The target is a pyrrolo-quinoline quinone repeat domain-containing protein from Chloroflexota.

Target sequence: MSGSVYIGSEDFTLRAFDSATGTPLWSYLTGGQVLGGPTATSSAVYFGSNDNNVYALDASTGANLWTVDRQRKWDTFGPENKRDYCR

Starting nanobody, numbered sequentially along the chain: EVQLVESGGGLVQPGGSLRLSCAASGRTFSIKVMAWFRQAPGQEREFVAGILWRTGETLYADSVRGRFTNSRDNSKNTLYLQMNSLRAEDTAVYYCAAGSRNYVSRNSLPSEFDYWGQGTLVTVSS

Backbone model:
């Protein structure tokens, strides 16, 4: 079983805790509220923020792996890091 | 362009307390995370405590959790470390560090920080 729990917060953060002890492991600050539930693998955590981005973070450290703006012209096509259709 | 100046180090007996300060100046709006590291003779610099500047949230190394309290005064751009129940193994040069990353972790590495102070010596001796 994974050793970490991930909680989003209205204070703009996604936080990680040790699932057995509740010990805080890391905290990542976004530009908006994090209200939805994250999706996690053994290596990464994925979540959305009210700053209009989707984030992927390293599960063990909280370091940013990638960030994508979901408010693109083609919002239905998914989270990609391309900007060729923003105008 | 960011300067960090530590103060408050000194000699203290085991079980005693000290409060360290780190004043930040310059382009401080770029600072999003600050931390304390320490280095004992012959050892590598190790993480002590880190703080996410916007929220005030602090994470601690396991060796100091429950004894040390990290805090900040946003109006003075100053980071504090209240050290209680000091032990001989807490003897080290304590460094203040700052960076622009959007996260704090309990096992941060020195390479993750852009700005450093010159250090203040804490000696715990009976």
């Amino acid at each position: 079983m994974s050793g970490s729990v991930y909680i989003g917060s209205e204070d703009f953060t996604l936080r990680a805790f040790d699932s057995a002890t509740g010990t805080p492991l890391w905290s990542y600050l976004t530009g908006g509220q994090v209200l939805g539930g994250p999706t996690a693998t053994s290596s990464a955590v994925y979540f959305g923020s009210n700053d209009n981005n989707v984030y992927a973070l390293d599960a063990s450290t909280g370091a940013n792996l990638w960030t994508v703006d979901r408010q693109r012209k083609w919002d239905t096509f998914g989270p990609e890091n391309k900007r060729d259709y923003c105008r | 362009e960011v300067q960090l100046v530590e103060s408050g180090g000194g000699l203290v007996q085991p079980g005693g307390s000290l409060r360290l300060s780190c004043a930040a100046s310059g382009r401080t709006f770029s600072i999003k995370v600050m931390a304390w590291f320490r280095q004992a003779p012959g050892q590598e610099r190790e993480f002590v405590a880190g703080i996410l500047w916007r929220t005030g949230e602090t994470l601690y190394a396991d060796s100091v959790r429950g004894r040390f309290t990290n805090s900040r005064d946003n109006s003075k751009n100053t980071l504090y470390l209240q050290m209680n129940s000091l032990r001989a193994e807490d003897t080290a040069v304590y460094y203040c560090a700052a960076g622009s990353r959007n996260y704090v972790s309990r096992n941060s590495l020195p390479s993750e920080f852009d700005y450093w102070g010159q250090g203040t010596l804490v000696t715990v001796s009976s």

All structures and binding outcomes here are predictions from modelled interfaces, not measurements.

The first variant carried T55I, in CDR2, and was computed to bind more tightly than the starting design. Threonine had only grazed target L29, whereas isoleucine packed against it. Replacing a hydroxyl with hydrocarbon probably gave that leucine a more suitable neighbor. This variant became the current lead.

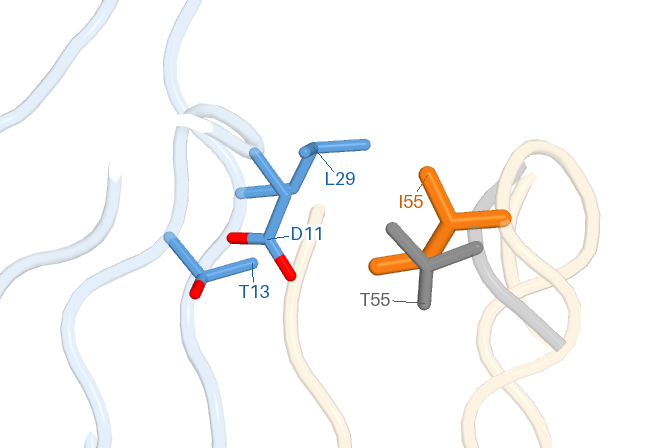
T55I beside target D11, T13 and L29, with the old side chain in gray, the new one in orange and target residues in blue. Each close-up shows one of several predicted models, with close polar atoms joined by dashes; the discussion ignores those that don't recur across predictions.

V104N and S105W, together in CDR3, greatly reduced predicted target engagement. In the lead, V104 formed a backbone hydrogen bond with target S27, and S105 hydrogen-bonded to the backbone of target L25. The variant could not be placed reliably on the target. A large indole may have crowded this closely paired stretch, but the two effects could not be separated.

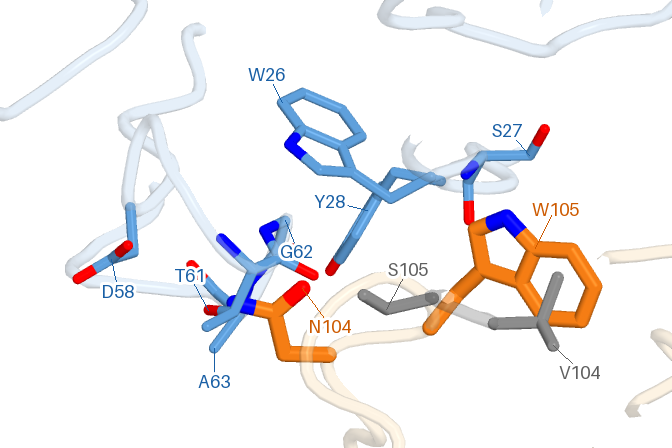
V104N and S105W overlaid on the earlier design's pose, near target W26, S27, Y28 and T61.

L59F, in CDR2, left the nanobody a weaker predicted binder. Leucine had packed against target P24 and W26, and phenylalanine extended this to L25 and S27. Binder S105 also gained contact with target W26, but I55 lost its packing on target L29. The ring may have shifted the loop, so that broader contact came with a poorer fit.

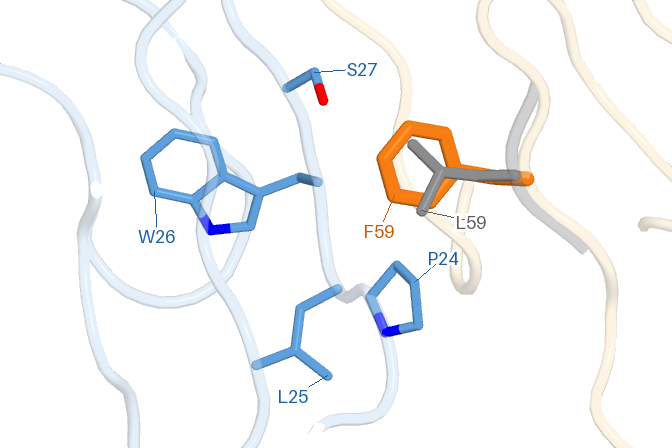
L59F with target P24, L25, W26 and S27.

For the CDR2 pair R54E and E57R, the computed result was much weaker binding. R54 had rested on target L29. E57, although near the like charge of target D11, had formed a salt bridge with target R15 and a hydrogen bond to target S27. No dependable pose emerged for the variant. Setting arginine opposite arginine was a plausible cause, though R54E may have contributed.

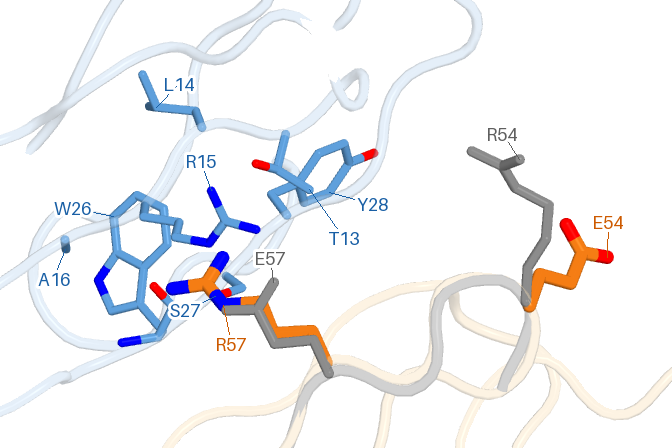
E57R and R54E overlaid on the earlier design's pose, near target T13, R15 and S27.

Y103W with S105N, both in CDR3, improved predicted engagement relative to the current lead. Tryptophan covered the same target residues as tyrosine, Y28, G62 and A63, with a broader ring. Asparagine gave up serine's hydrogen bond to the target L25 backbone, instead packing on target W26 and bonding to the backbone of target T61. Binder R106 lost its backbone hydrogen bond with target L25. Either mutation could have supplied the gain, and both were carried forward in the new lead.

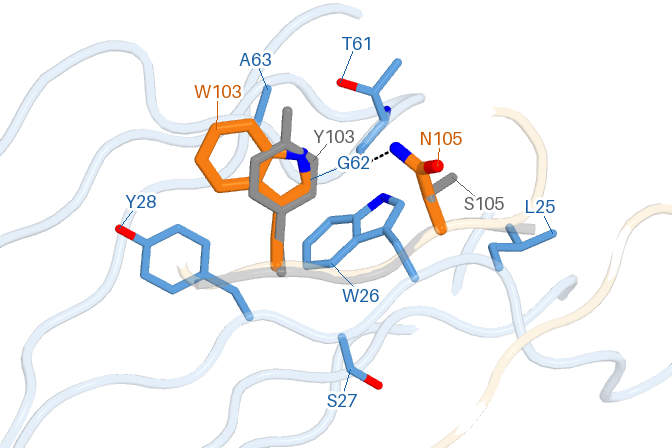
Y103W and S105N with target W26, Y28, T61, G62 and A63.

I55R made the nanobody a weaker binder in the model. In this lead, isoleucine lay in only light contact with target D11, T13, R15 and L29. Arginine packed on D11 and L29 and formed a salt bridge with D11. That bridge may not have repaid the cost of fitting a long, charged side chain near target R15.

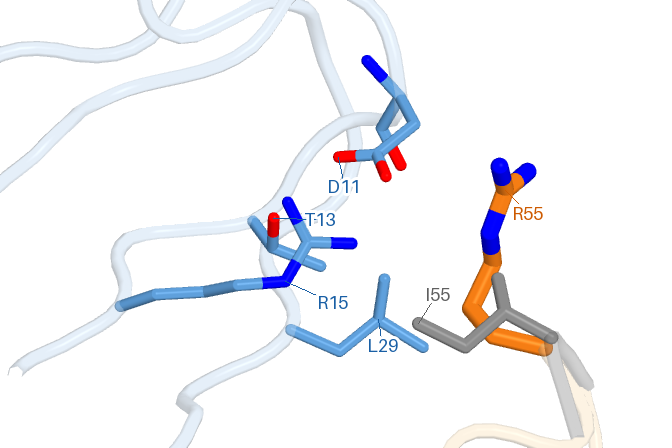
I55R with target D11, T13, R15 and L29.

Binding computed for R106T, in CDR3, was essentially unaltered. Both side chains packed against target L25, suggesting that this contact needed neither arginine's length nor its charge. The lead retained R106.

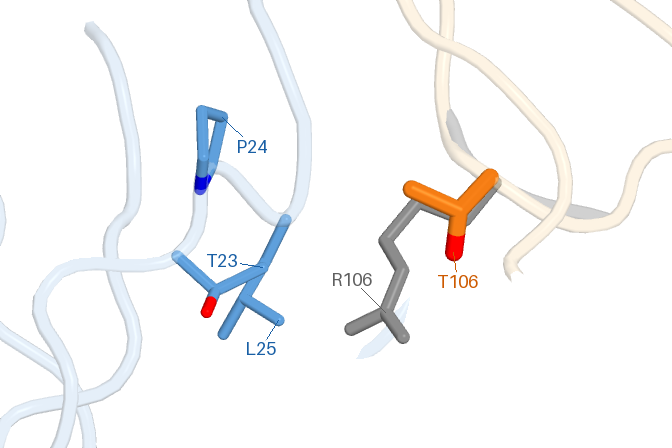
R106T with target T23, P24 and L25.

E57Y in CDR2, combined with N102M in CDR3, sharply reduced predicted engagement. Tyrosine lay against target R15 and S27 but made neither the salt bridge nor the hydrogen bond of glutamate. Methionine preserved the packing on target Y28 and the backbone bond with target L29, and added packing on L29, while binder R106 regained its backbone bond to target L25. Losing the carboxylate seemed the likelier cause, although it was not tested alone.

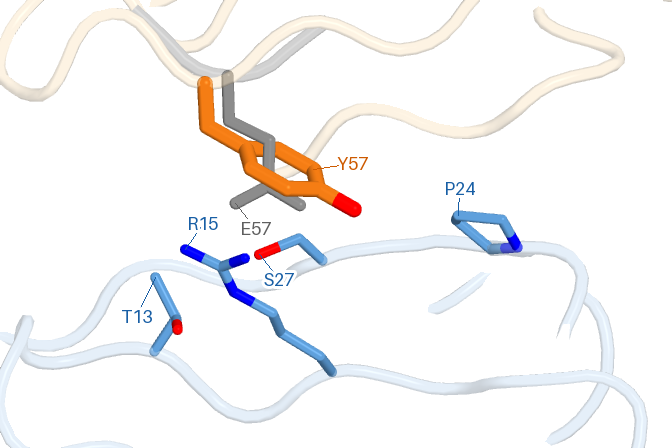
E57Y with target T13, R15, P24 and S27.

R54Y left the nanobody an about equally good predicted binder. Arginine had packed on target F12 and L29, while tyrosine kept only L29, and the backbone bond from binder R106 to target L25 returned. Neither the positive charge nor the F12 contact appeared essential. The lead was unchanged.

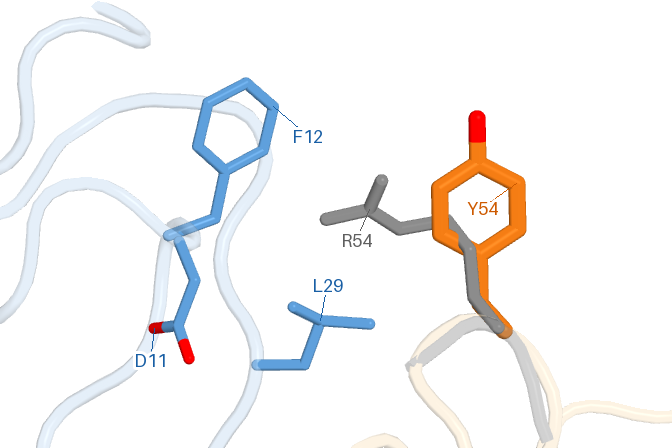
R54Y with target D11, F12 and L29.

The computation for L52Y in CDR2 with N105D in CDR3 gave far weaker binding. L52 had packed on target S27, and N105 had contacted target W26 and the T61 backbone. The variant's position on the target was too uncertain to assign contacts. Tyrosine may have been too bulky, and aspartate lacks the hydrogen bond donor of asparagine's amide, so either could have been responsible.

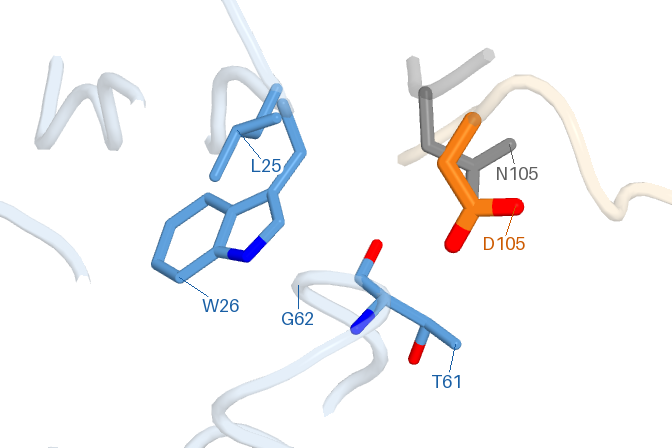
N105D overlaid on the earlier design's pose, near target L25, W26, T61 and G62.

L52Q alone reduced modelled engagement relative to the current lead. Glutamine replaced leucine's packing on target S27 with hydrogen bonds to that residue's side chain and backbone, and binder R106 recovered its backbone bond to target L25. A polar group must shed water to enter an interface, and the new bonds may not have offset this cost and the lost packing.

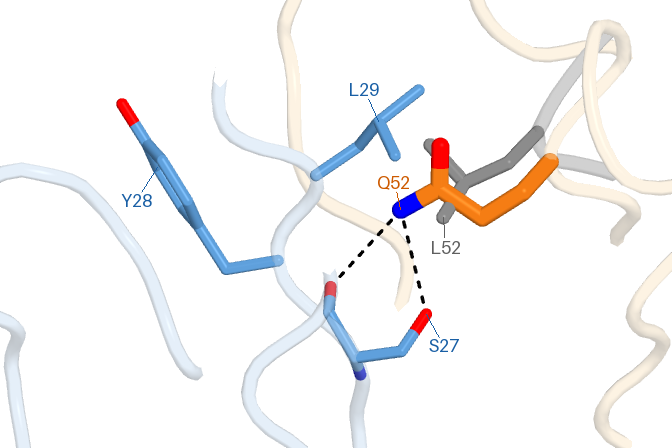
L52Q with target S27, Y28 and L29.

I55W yielded a much weaker predicted binder. Where isoleucine had merely brushed the surface, tryptophan packed against target D11, F12 and L29. The added contacts did not explain the loss, but together with I55R the result suggested that large side chains suited this position poorly.

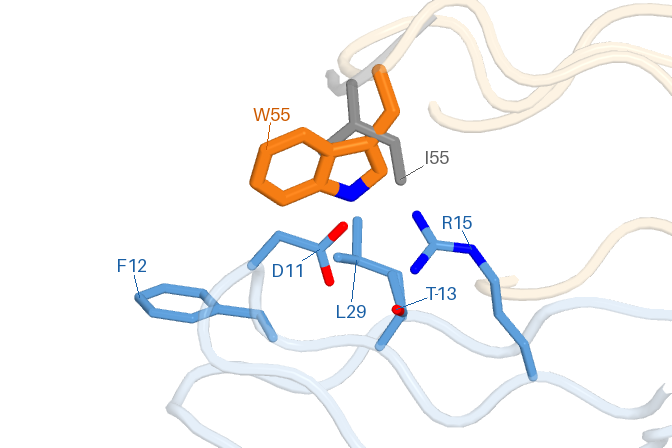
I55W with target D11, F12, T13, R15 and L29.

L52K and R54Q together were computed to bind far more weakly. In the lead, L52 met target S27 and R54 met target F12 and L29, but the variant had no credible binding pose. Putting a charge where even neutral glutamine had been unfavorable cast suspicion on L52K, although this pair alone could not settle the matter.

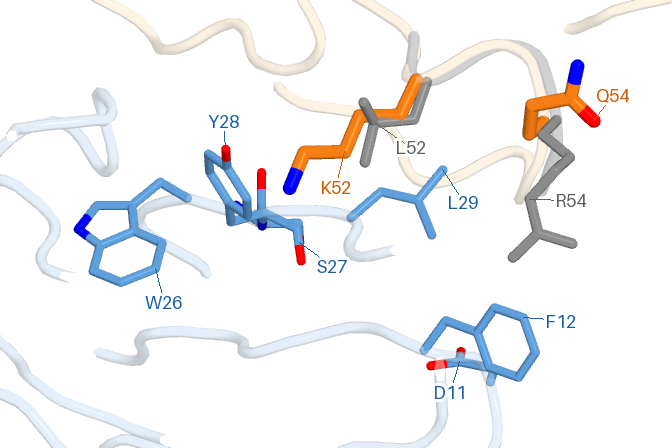
L52K and R54Q overlaid on the earlier design's pose, near target F12, S27 and L29.

The predicted effect of N105L was a large drop in engagement. Leucine, similar in size to asparagine, packed on target W26 and T61 but could not hydrogen-bond to the T61 backbone. The return of the backbone bond between binder R106 and target L25 did not compensate. Position 105 therefore seemed to depend on its polar contact as well as on filling space.

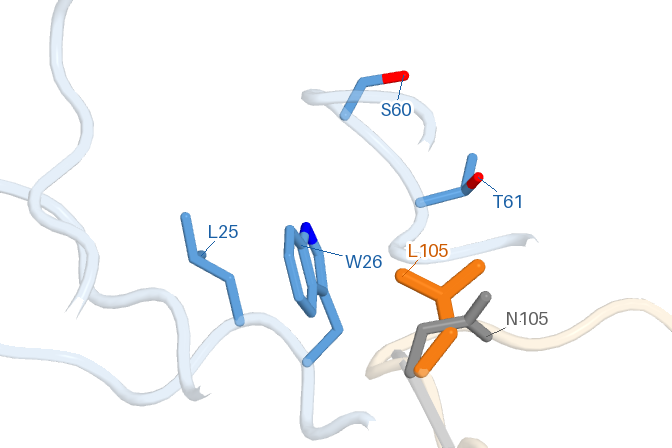
N105L with target L25, W26, S60 and T61.

L59V left the nanobody a weaker binder by prediction. Leucine had spanned target P24, L25 and W26, whereas the shorter valine reached only W26. Binding fell despite gains elsewhere: binder E57 packed on target S27, binder R65 packed on target T23, and binder R106 bonded to the target L25 backbone. With phenylalanine also disfavored, leucine appeared to be about the size this patch accommodated best.

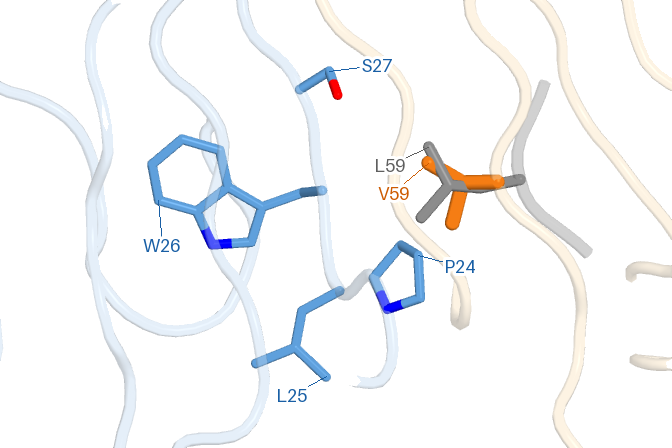
L59V with target P24, L25, W26 and S27.

For R54Q alone, computed binding was about the same, and the lead kept its arginine. Like tyrosine, glutamine maintained contact with target L29 and gave up F12. This tolerance pointed to L52K as the main source of the loss when the two mutations had been combined.

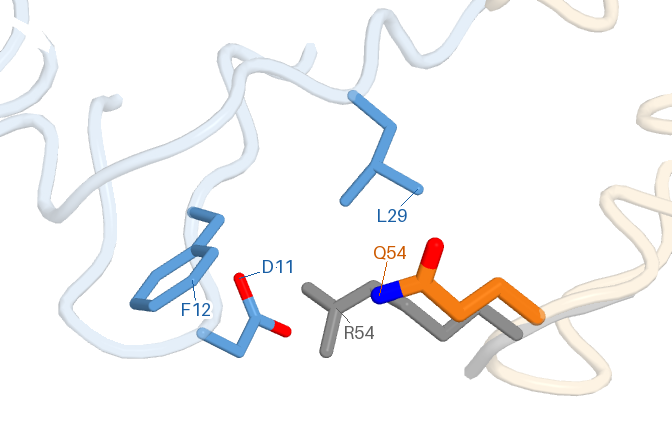
R54Q with target D11, F12 and L29.

N105R lowered predicted engagement relative to the current lead. Arginine packed on target W26 and T61 without making asparagine's hydrogen bond to the T61 backbone, and binder R106 again bonded to the target L25 backbone. Arginine can donate hydrogen bonds, but its length probably put the donors in the wrong place.

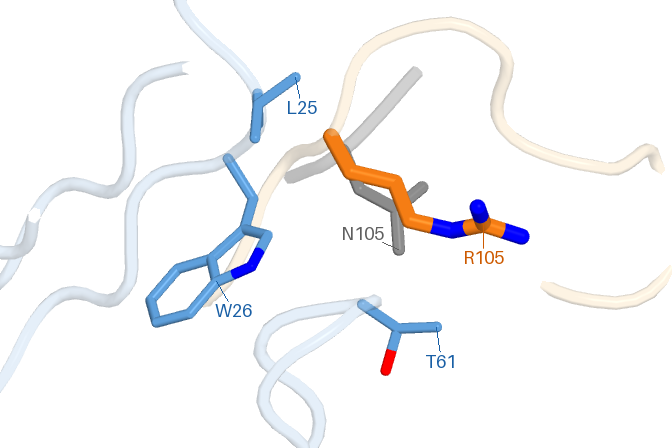
N105R with target L25, W26 and T61.

E57D made the nanobody a stronger predicted binder. Aspartate kept the salt bridge with target R15 and the hydrogen bond to target S27, while its packing moved from R15 to S27. The shorter side chain may have held the same charge in position with less flexibility to lose on binding. This variant became the current lead.

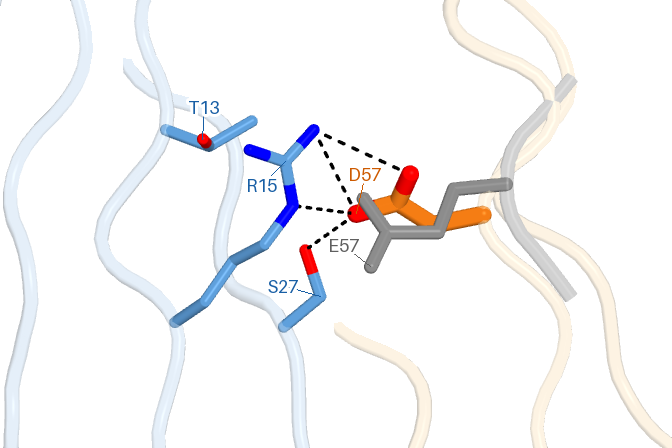
E57D with target T13, R15 and S27.

I55S with N102M gave weaker computed binding. Isoleucine had lightly touched target D11, T13 and R15, and serine only skimmed T13. Methionine again added packing on target L29 while keeping the Y28 contact and the backbone bond with L29. The loss would fit the earlier preference for isoleucine over threonine, but N102M was never tested alone and could have shared the blame.

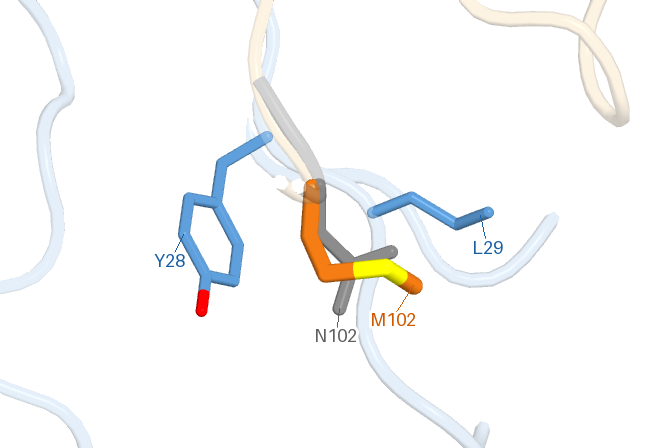
N102M with target Y28 and L29.

The best design overall thus carried T55I, E57D, Y103W and S105N. It was predicted to bind far better than the starting nanobody, with a confidently modelled interface.

Final sequence: EVQLVESGGGLVQPGGSLRLSCAASGRTFSIKVMAWFRQAPGQEREFVAGILWRIGDTLYADSVRGRFTNSRDNSKNTLYLQMNSLRAEDTAVYYCAAGSRNWVNRNSLPSEFDYWGQGTLVTVSS

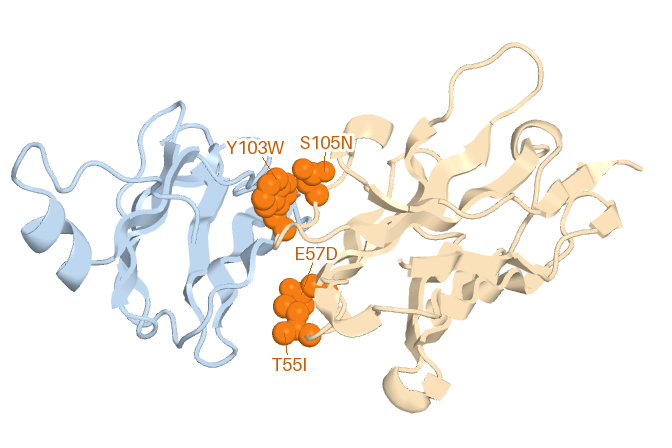
The whole final complex, with the target in pale blue, the binder in pale orange and side chains that differ from the start as orange spheres.

The predictions favored a binder that gripped the target from P24 to L29 with both CDR2 and CDR3. In CDR3, positions 102 and 104 paired through their backbones with target L29 and S27, and an aromatic residue at 103 covered target Y28, G62 and A63. At 105, a short, neutral polar side chain able to reach the target backbone was preferred, with asparagine bonding to T61. In CDR2, the models favored an acid at 57 facing target R15 and S27, with aspartate ahead of glutamate. They also favored medium-sized aliphatic residues around it: leucine at 52 against target S27, leucine at 59 against target P24 and L25, and isoleucine at 55, although its contacts were light.

Position 54 tolerated tyrosine or glutamine, and 106 tolerated threonine. The changes to avoid, by these predictions, were polar residues at 52, large ones at 55, larger or smaller replacements at 59, leucine or arginine at 105 and, on the evidence of paired mutations only, removal of the acid at 57. Extra contacts alone were a poor guide, since several variants gained packing, hydrogen bonds or a salt bridge and were still predicted to bind more weakly.